Mutations in a minibinder against a bacterial DUF192 domain-containing protein

The target was a bacterial DUF192 domain-containing protein, possibly a single domain of it.

Target sequence: MKTIRIKKANNIKEKMIGFIGKQESYPLLIETHFGIHTFGVKFPIDVLVLDNLHKVISLRENLKPNRIFLWNIKHNKVLELPQKTIKEKNLKVGDIIKIILE

Starting binder sequence: MSEEEKVIEKLENILSKLERKPGGDPEIMDFLRESISRLKSGEVTAKIYLEAFGPPEFIAKFVQ

Predicted starting complex, target first:
């Protein structure tokens, strides 16, 4: 089980913005049902899509600025992670993530 | 006009403009088509779309 400490996006602005305009990234939990984008984001990020048991259903390594990532599943838990987090923690589809809210 | 219809109309206008341009970004066009389809079918509400991607005008800025 791999542990990620996160900041949860709790309002519409945080859900829409993510890392737009930020100079650095940090682990961020976003609850959205449809997809995310990186327009206005200045750096690549890693992305995990989780089910309700916090199992990794899908992941995208090194999602570059000005891209879109959609999923066809009605799951709503998305971790936006600093670049290289997937590689450094050896995260894979099927891993169960222990999330610690700060 | 419903909130879904308002969002759909704006997205269709953006898609129409991209379809008339040579070299329009296929990923953006696929996103617009998928979004319109899900809004029309009721799979996605206007609230869900706006929470994920913001107003359609936001995406329009990046398709120039």
């Amino acid at each position: 089980m791999k542990t990620i400490r996160i900041k949860k996006a709790n309002n519409i602005k945080e859900k829409m913005i993510g890392f737009i305009g930020k100079q650095e990234s940090y682990p961020l939990l976003i609850e959205t049902h449809f997809g995310i984008h990186t327009f206005g984001v200045k750096f690549p990020i890693d992305v995990l899509v989780l089910d309700n048991l916090h199992k990794v259903i899908s992941l995208r390594e090194n999602l570059k600025p000005n891209r879109i990532f959609l999923w066809n599943i009605k799951h709503n838990k998305v971790l936006e992670l600093p670049q290289k987090t997937i590689k450094e923690k050896n995260l894979k589809v099927g891993d169960i993530i222990k999330i610690i809210l700060e | 006009m419903s909130e879904e219809e308002k969002v759909i109309e704006k997205l269709e206008n953006i898609l129409s403009k991209l379809e008339r341009k040579p070299g329009g970004d296929p990923e953006i066009m696929d996103f617009l088509r998928e979004s319109i389809s899900r809004l029309k079918s009721g799979e996605v509400t206007a609230k869900i779309y706006l929470e994920a991607f913001g107003p359609p005008e936001f995406i329009a800025k990046f398709v120039q």

All structures and effects on binding described here were computed rather than measured, and they may be mistaken.

1. The mutation Ala52→Asp, in helix 3 of the binder, ranked about level with the starting design, which served as the first template. Neither sequence could be placed on the target with confidence, so there were no reliable contacts to show what exchanging a methyl group for an acidic side chain had done. The mutation was not kept.

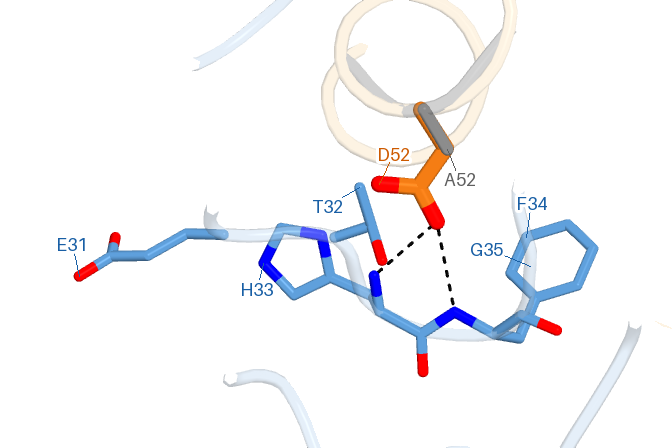
Ala52→Asp is shown near target residues Thr32, His33 and Phe34, with the old side chain in gray, the new one in orange and the target's residues in blue. Only one of the repeated predictions is pictured each time, with dashes for its possible hydrogen bonds; a bond that most other predictions lack is treated as absent in the text.

2. With Phe53→Leu, also in helix 3, the mutant came out ahead in the prediction. Where the template had lacked a dependable binding mode, Leu53 now lay against the target's Phe34, Gly35, Ile36 and His37 and formed a backbone hydrogen bond to His37. Leucine is hydrophobic like phenylalanine but smaller and without a rigid ring, which probably let the two main chains approach closely enough to bond. This mutant became the template.

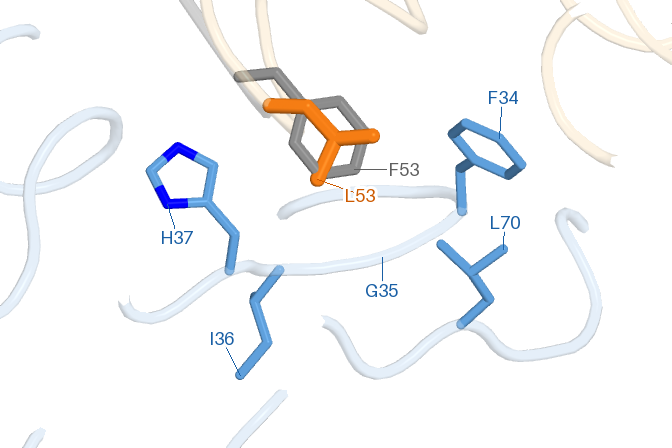
Phe53→Leu is shown with target residues Phe34, Gly35, Ile36, His37 and Leu70.

3. Ile48→Thr and Leu53→Phe, made together in helix 3, ranked lower than the template. Ile48 had rested on the target's Ile73 and Leu53 on the stretch from Phe34 to His37, but the mutant had no reliable placement. The return of phenylalanine could have been enough to explain this, given the preceding result. Any further cost of the smaller, more polar threonine could not be separated out, and both mutations were dropped.

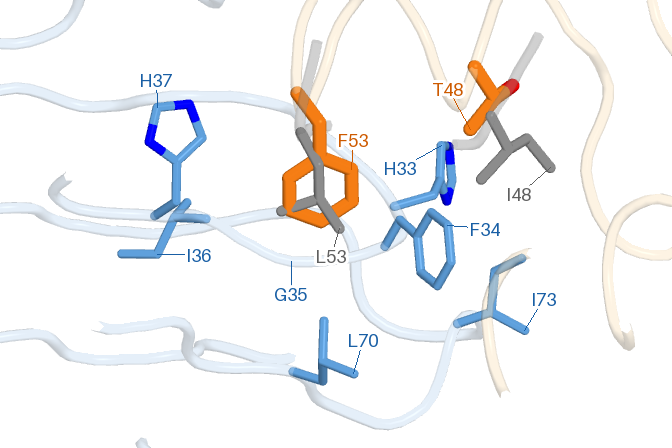
Leu53→Phe and Ile48→Thr are shown with target residues including Phe34, His37 and Ile73.

4. The helix 2 pair Glu27→Asp and Ile28→Val was expected to reduce affinity. In the template, Glu27 formed salt bridges with the target's Arg60 and Arg67, and Ile28 touched its Phe39; in the mutant, the binding mode became uncertain. Each mutation preserved chemical character while removing one carbon, so a loss of reach was a plausible cause, although neither could be blamed individually. The template was retained.

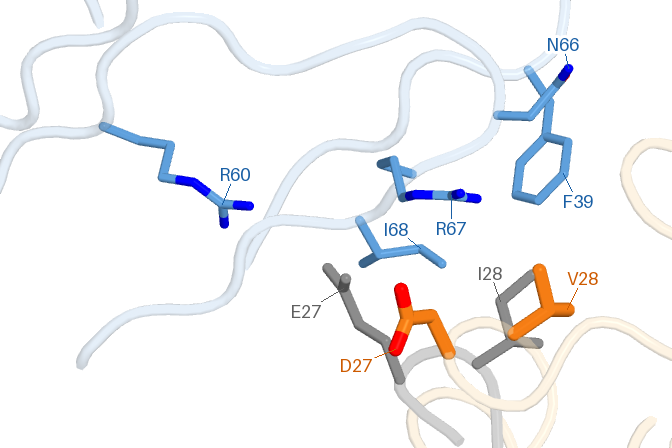
Glu27→Asp and Ile28→Val are shown with target residues including Phe39, Arg60 and Arg67.

5. Ser35→Val, in helix 2, left the ranking essentially unchanged. Serine had only grazed the target's Phe34, whereas valine made a nonpolar contact with its Leu70. Elsewhere, binder Glu43 gained a contact with target Ile73 and binder Ile48 with Phe34, while binder Tyr49 and Ile59 lost theirs with Phe34 and His37, respectively. These gains and losses may have offset one another, and the template stayed as it was.

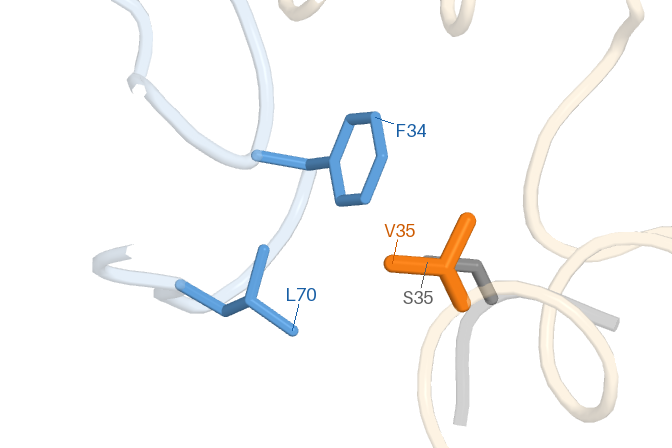
Ser35→Val is shown with target residues Phe34 and Leu70.

6. The mutant carrying Val44→Gln, in the loop between helices 2 and 3, was far inferior by the score. Val44 had sat against the target's Phe34, and with glutamine no convincing complex was predicted. A compact hydrocarbon side chain suits an aromatic neighbour, whereas a longer one ending in a polar amide was probably hard to accommodate there. Valine was kept.

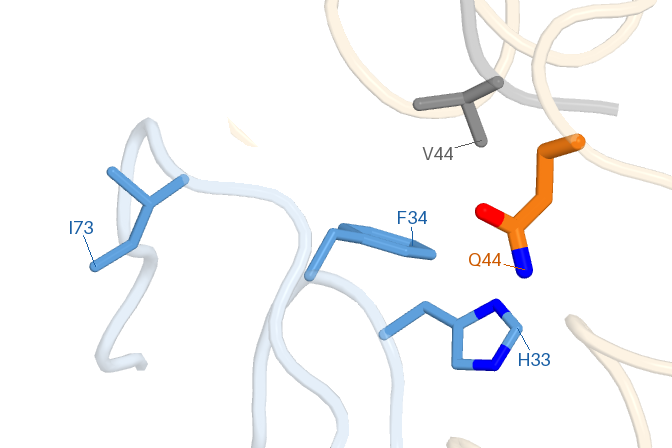
Val44→Gln is shown with target residues His33, Phe34 and Ile73.

7. Combining Ser35→Val in helix 2 with Val63→Leu in helix 4 gave a mutant that ranked higher. In place of serine's marginal contact, Val35 engaged both Phe34 and Leu70 of the target, and binder Glu43 reached target Ile73. Leu63 lay against the target's Phe39, as valine had. Since Ser35→Val alone had been neutral, the gain appeared to require the longer leucine, perhaps through a closer fit to Phe39; whether it also required Val35 was not tested. Both mutations entered the template.

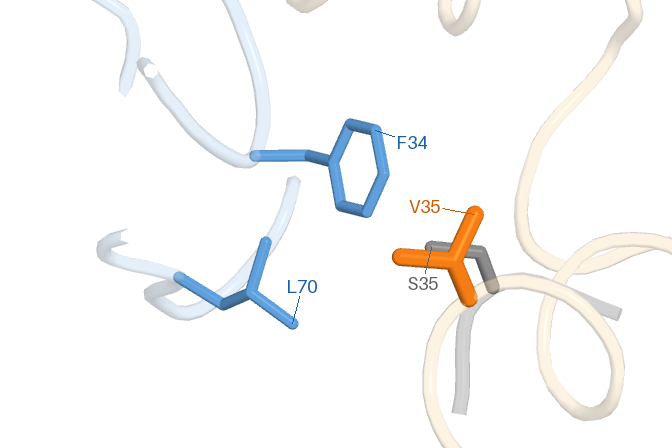
Ser35→Val, one of the two mutations, is shown with target residues Phe34 and Leu70.

8. Ile28→Met, in helix 2, came out about even in the prediction. Methionine preserved isoleucine's contacts with the target's Phe39 and Arg67 and extended to its Ile68. However, binder Phe58 parted from target Ile20, and binder Ile59 from target His37. The added reach may have been balanced by those losses or by the cost of ordering a flexible side chain. The mutation was not adopted.

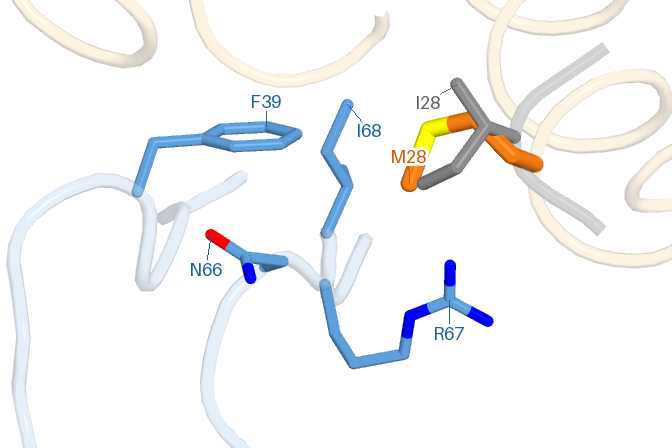
Ile28→Met is shown with target residues Phe39, Asn66, Arg67 and Ile68.

9. Arg38→Met in helix 2, together with Phe62→Thr in helix 4, ranked far lower. Arg38 had leaned on the target's Phe34 and hydrogen-bonded to the backbone of its Trp71, while Phe62 had covered target Phe39 and Gly40. The mutant could not be positioned reliably. The methionine side chain cannot donate that hydrogen bond, and threonine offers much less nonpolar surface than a phenyl ring, so either mutation or both could have been responsible. Neither was kept.

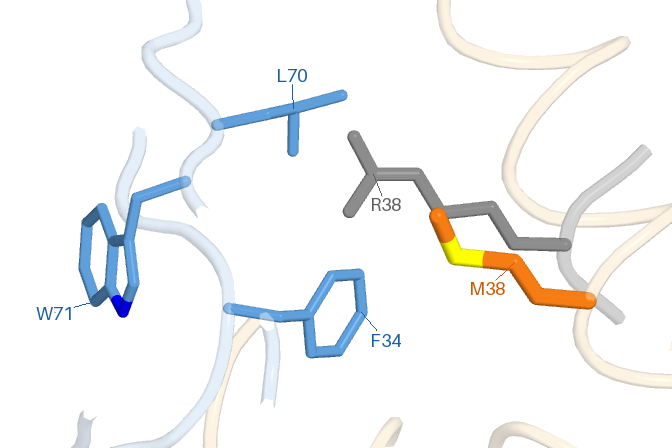
Arg38→Met is shown with target residues Phe34, Leu70 and Trp71.

10. Ile28→Leu, in helix 2, was expected to enhance affinity. The residue stayed on the target's Phe39 but exchanged its contact with Arg67 for one with Ile68. Binder Phe31 also gained a contact with target Phe69, and binder Leu32 with Ile68, although binder Ile59 lost its contact with target His37. Methionine had reached Ile68 without benefit, so that contact alone was an unlikely explanation. Leucine branches one carbon farther from the backbone than isoleucine, and this shape may have seated the helix better against the target. The mutant became the template.

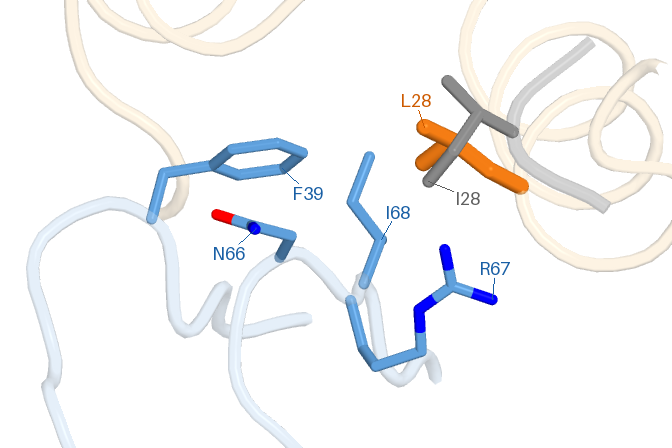
Ile28→Leu is shown with target residues Phe39, Asn66, Arg67 and Ile68.

11. With Leu50→Pro, in helix 3, the mutant fell far behind in the prediction. Leu50 had merely brushed the target's Met16, so the loss of that contact hardly accounted for the disappearance of a credible binding mode. Proline lacks the amide hydrogen needed within a helix, and it probably distorted the segment that presented binder Ile48, Ala52 and Leu53 to the target. Leucine was retained.

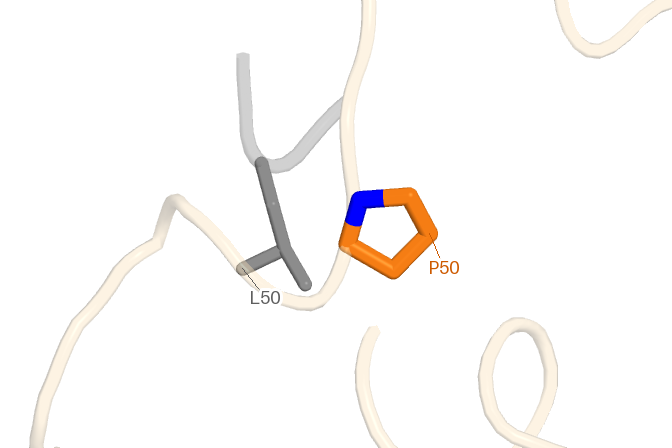
Leu50→Pro is shown with the mutant laid onto the template's pose, with no target residue close enough to be drawn.

12. The mutant with Phe31→Ser, in helix 2, was superior by the score. Phenylalanine had spread across the target's Ile68, Phe69 and Leu70. Serine touched only Ile68 but formed a hydrogen bond to its backbone, and binder Leu53 now reached Ile68 as well. An exposed backbone group on a strand is a natural partner for a hydroxyl, and removing the bulky ring may also have allowed a closer approach, together outweighing the lost nonpolar contacts. Ser31 was carried forward.

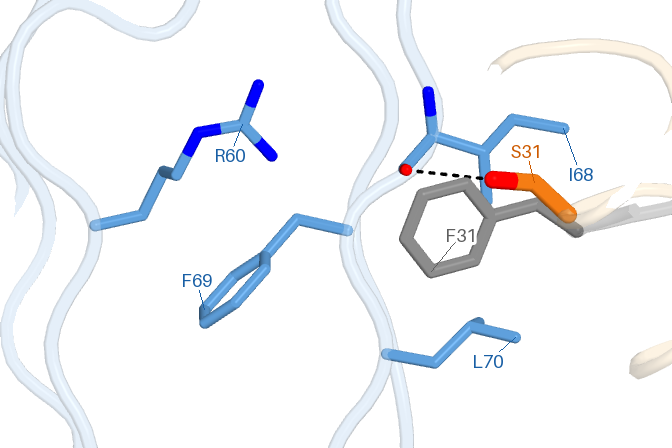
Phe31→Ser is shown with target residues Arg60, Ile68, Phe69 and Leu70.

13. Ala52→His, in helix 3, was expected to reduce affinity greatly. Alanine had fitted against the target's Phe34. Histidine instead contacted target Thr32 and His33, hydrogen-bonding to the former and to the backbone of the latter. These new interactions did not explain the decline. Possibly the close fit to Phe34 mattered more, or the bonds failed to repay the cost of stripping water from the polar ring. Alanine remained in the template.

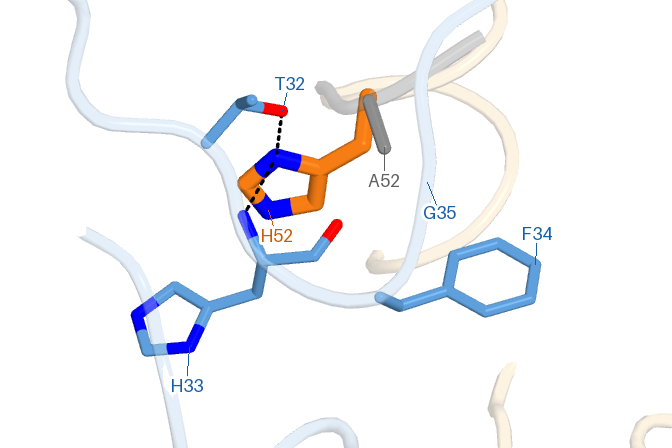
Ala52→His is shown with target residues Thr32, His33, Phe34 and Gly35.

14. Phe58→Trp, in helix 4, made no appreciable difference to the ranking. Phenylalanine had contacted the target's Ile20, His37 and Phe39. Tryptophan held on to Ile20 and Phe39 and added a hydrogen bond to the Phe39 backbone, but gave up His37. The site seemed to accept either aromatic ring, with one interaction traded for another, and Phe58 was kept.

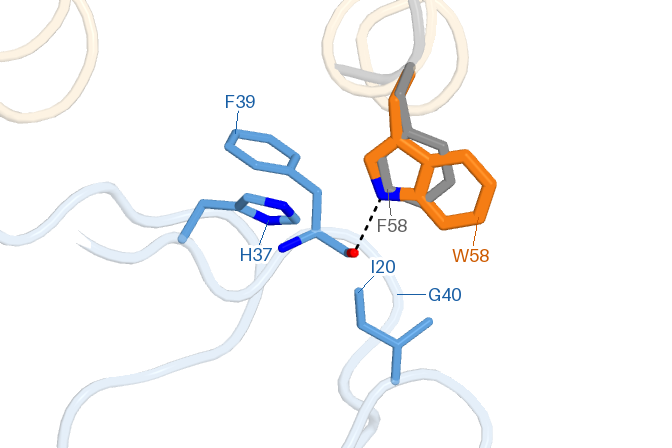
Phe58→Trp is shown with target residues Ile20, His37, Phe39 and Gly40.

15. After Leu32→Val, in helix 2, predicted affinity was about the same. Leucine's contact with the target's Ile68 dwindled to a faint touch with the shorter valine, and binder Leu63 lost contact with target Phe39. Position 32 appeared to be a secondary contributor, perhaps because binder Leu28, Ser31 and Leu53 also met Ile68. The template was unchanged.

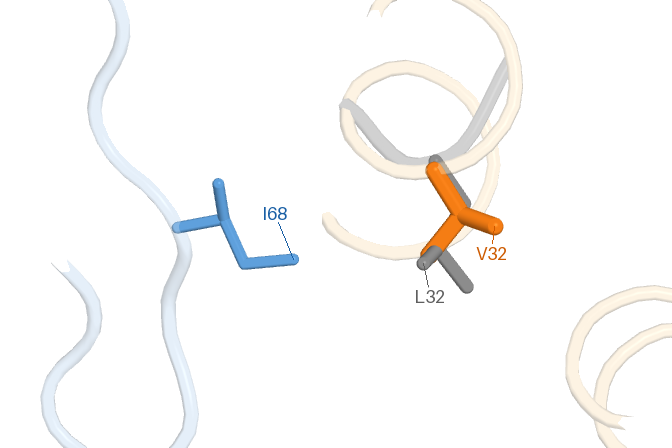
Leu32→Val is shown with target residue Ile68.

16. Ser37→Glu in helix 2 and Glu51→Lys in helix 3 together ranked on a par with the template. Position 37 made no consistent contact with the target before or after. Glu51 had skimmed the target's Met16 and Thr32, and Lys51 skimmed only Thr32. Both positions probably faced mostly solvent, where an added or reversed charge would matter little. Neither mutation was adopted.

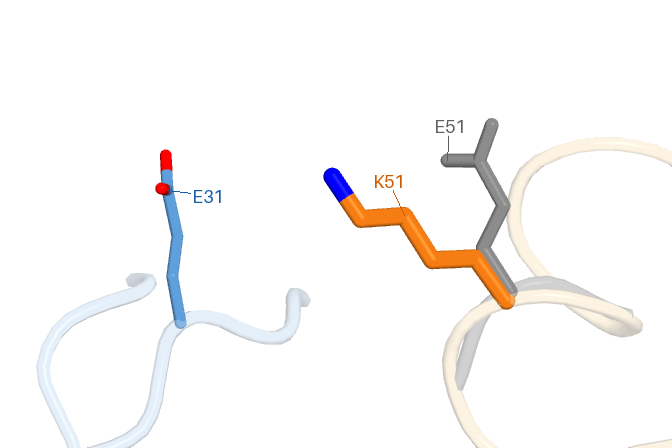
Glu51→Lys is shown with target residue Glu31.

The best design overall was mutant 12, which carried Ile28→Leu, Phe31→Ser, Ser35→Val, Phe53→Leu and Val63→Leu. It ranked far higher than the starting design, and its interface was predicted with confidence.

Final binder sequence: MSEEEKVIEKLENILSKLERKPGGDPELMDSLREVISRLKSGEVTAKIYLEALGPPEFIAKFLQ

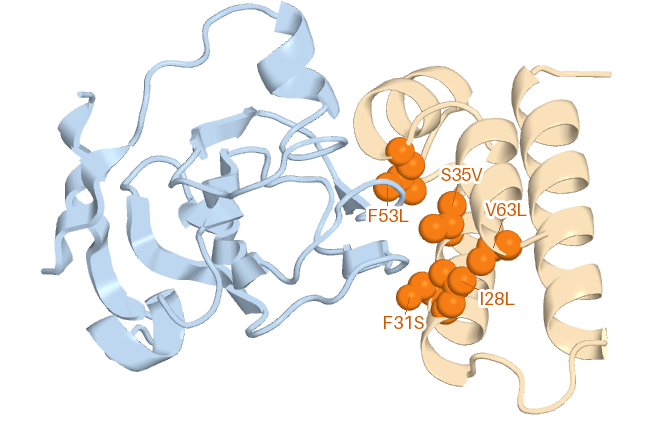
The whole final complex is shown with the target in pale blue, the binder in pale orange and the side chains that differ from the start as orange spheres.

The predictions favored a binder that gathered nonpolar side chains around two loop phenylalanines of the target. Phe34 was met by binder Val35, Arg38, Val44, Ile48, Ala52 and Leu53, and Phe39 by binder Leu28, Phe58, Ile59, Phe62 and Leu63. Shape appeared to count for more than bulk. Leucine was preferred to phenylalanine at position 53, where it accompanied a backbone hydrogen bond to target His37, and to isoleucine or methionine at 28. Leucine at 63 was favored in company with valine at 35, while position 58 accepted either phenylalanine or tryptophan.

The favored polar residues each had a definite partner. A small serine at binder position 31 bonded to the backbone of target Ile68, Arg38 bonded to the backbone of target Trp71, and the acidic Asp25 and Glu27 paired with the target's Arg67, with Glu27 also reaching Arg60. Binder positions 32, 37 and 51 tolerated the changes tried.

The predictions argued against glutamine at 44 or histidine at 52, where compact nonpolar residues met the target's Phe34, and against proline at 50 within helix 3. On the evidence of paired mutations only, they also disfavored shortening the side chains at 27 and 28 together, and giving up both Arg38 and Phe62.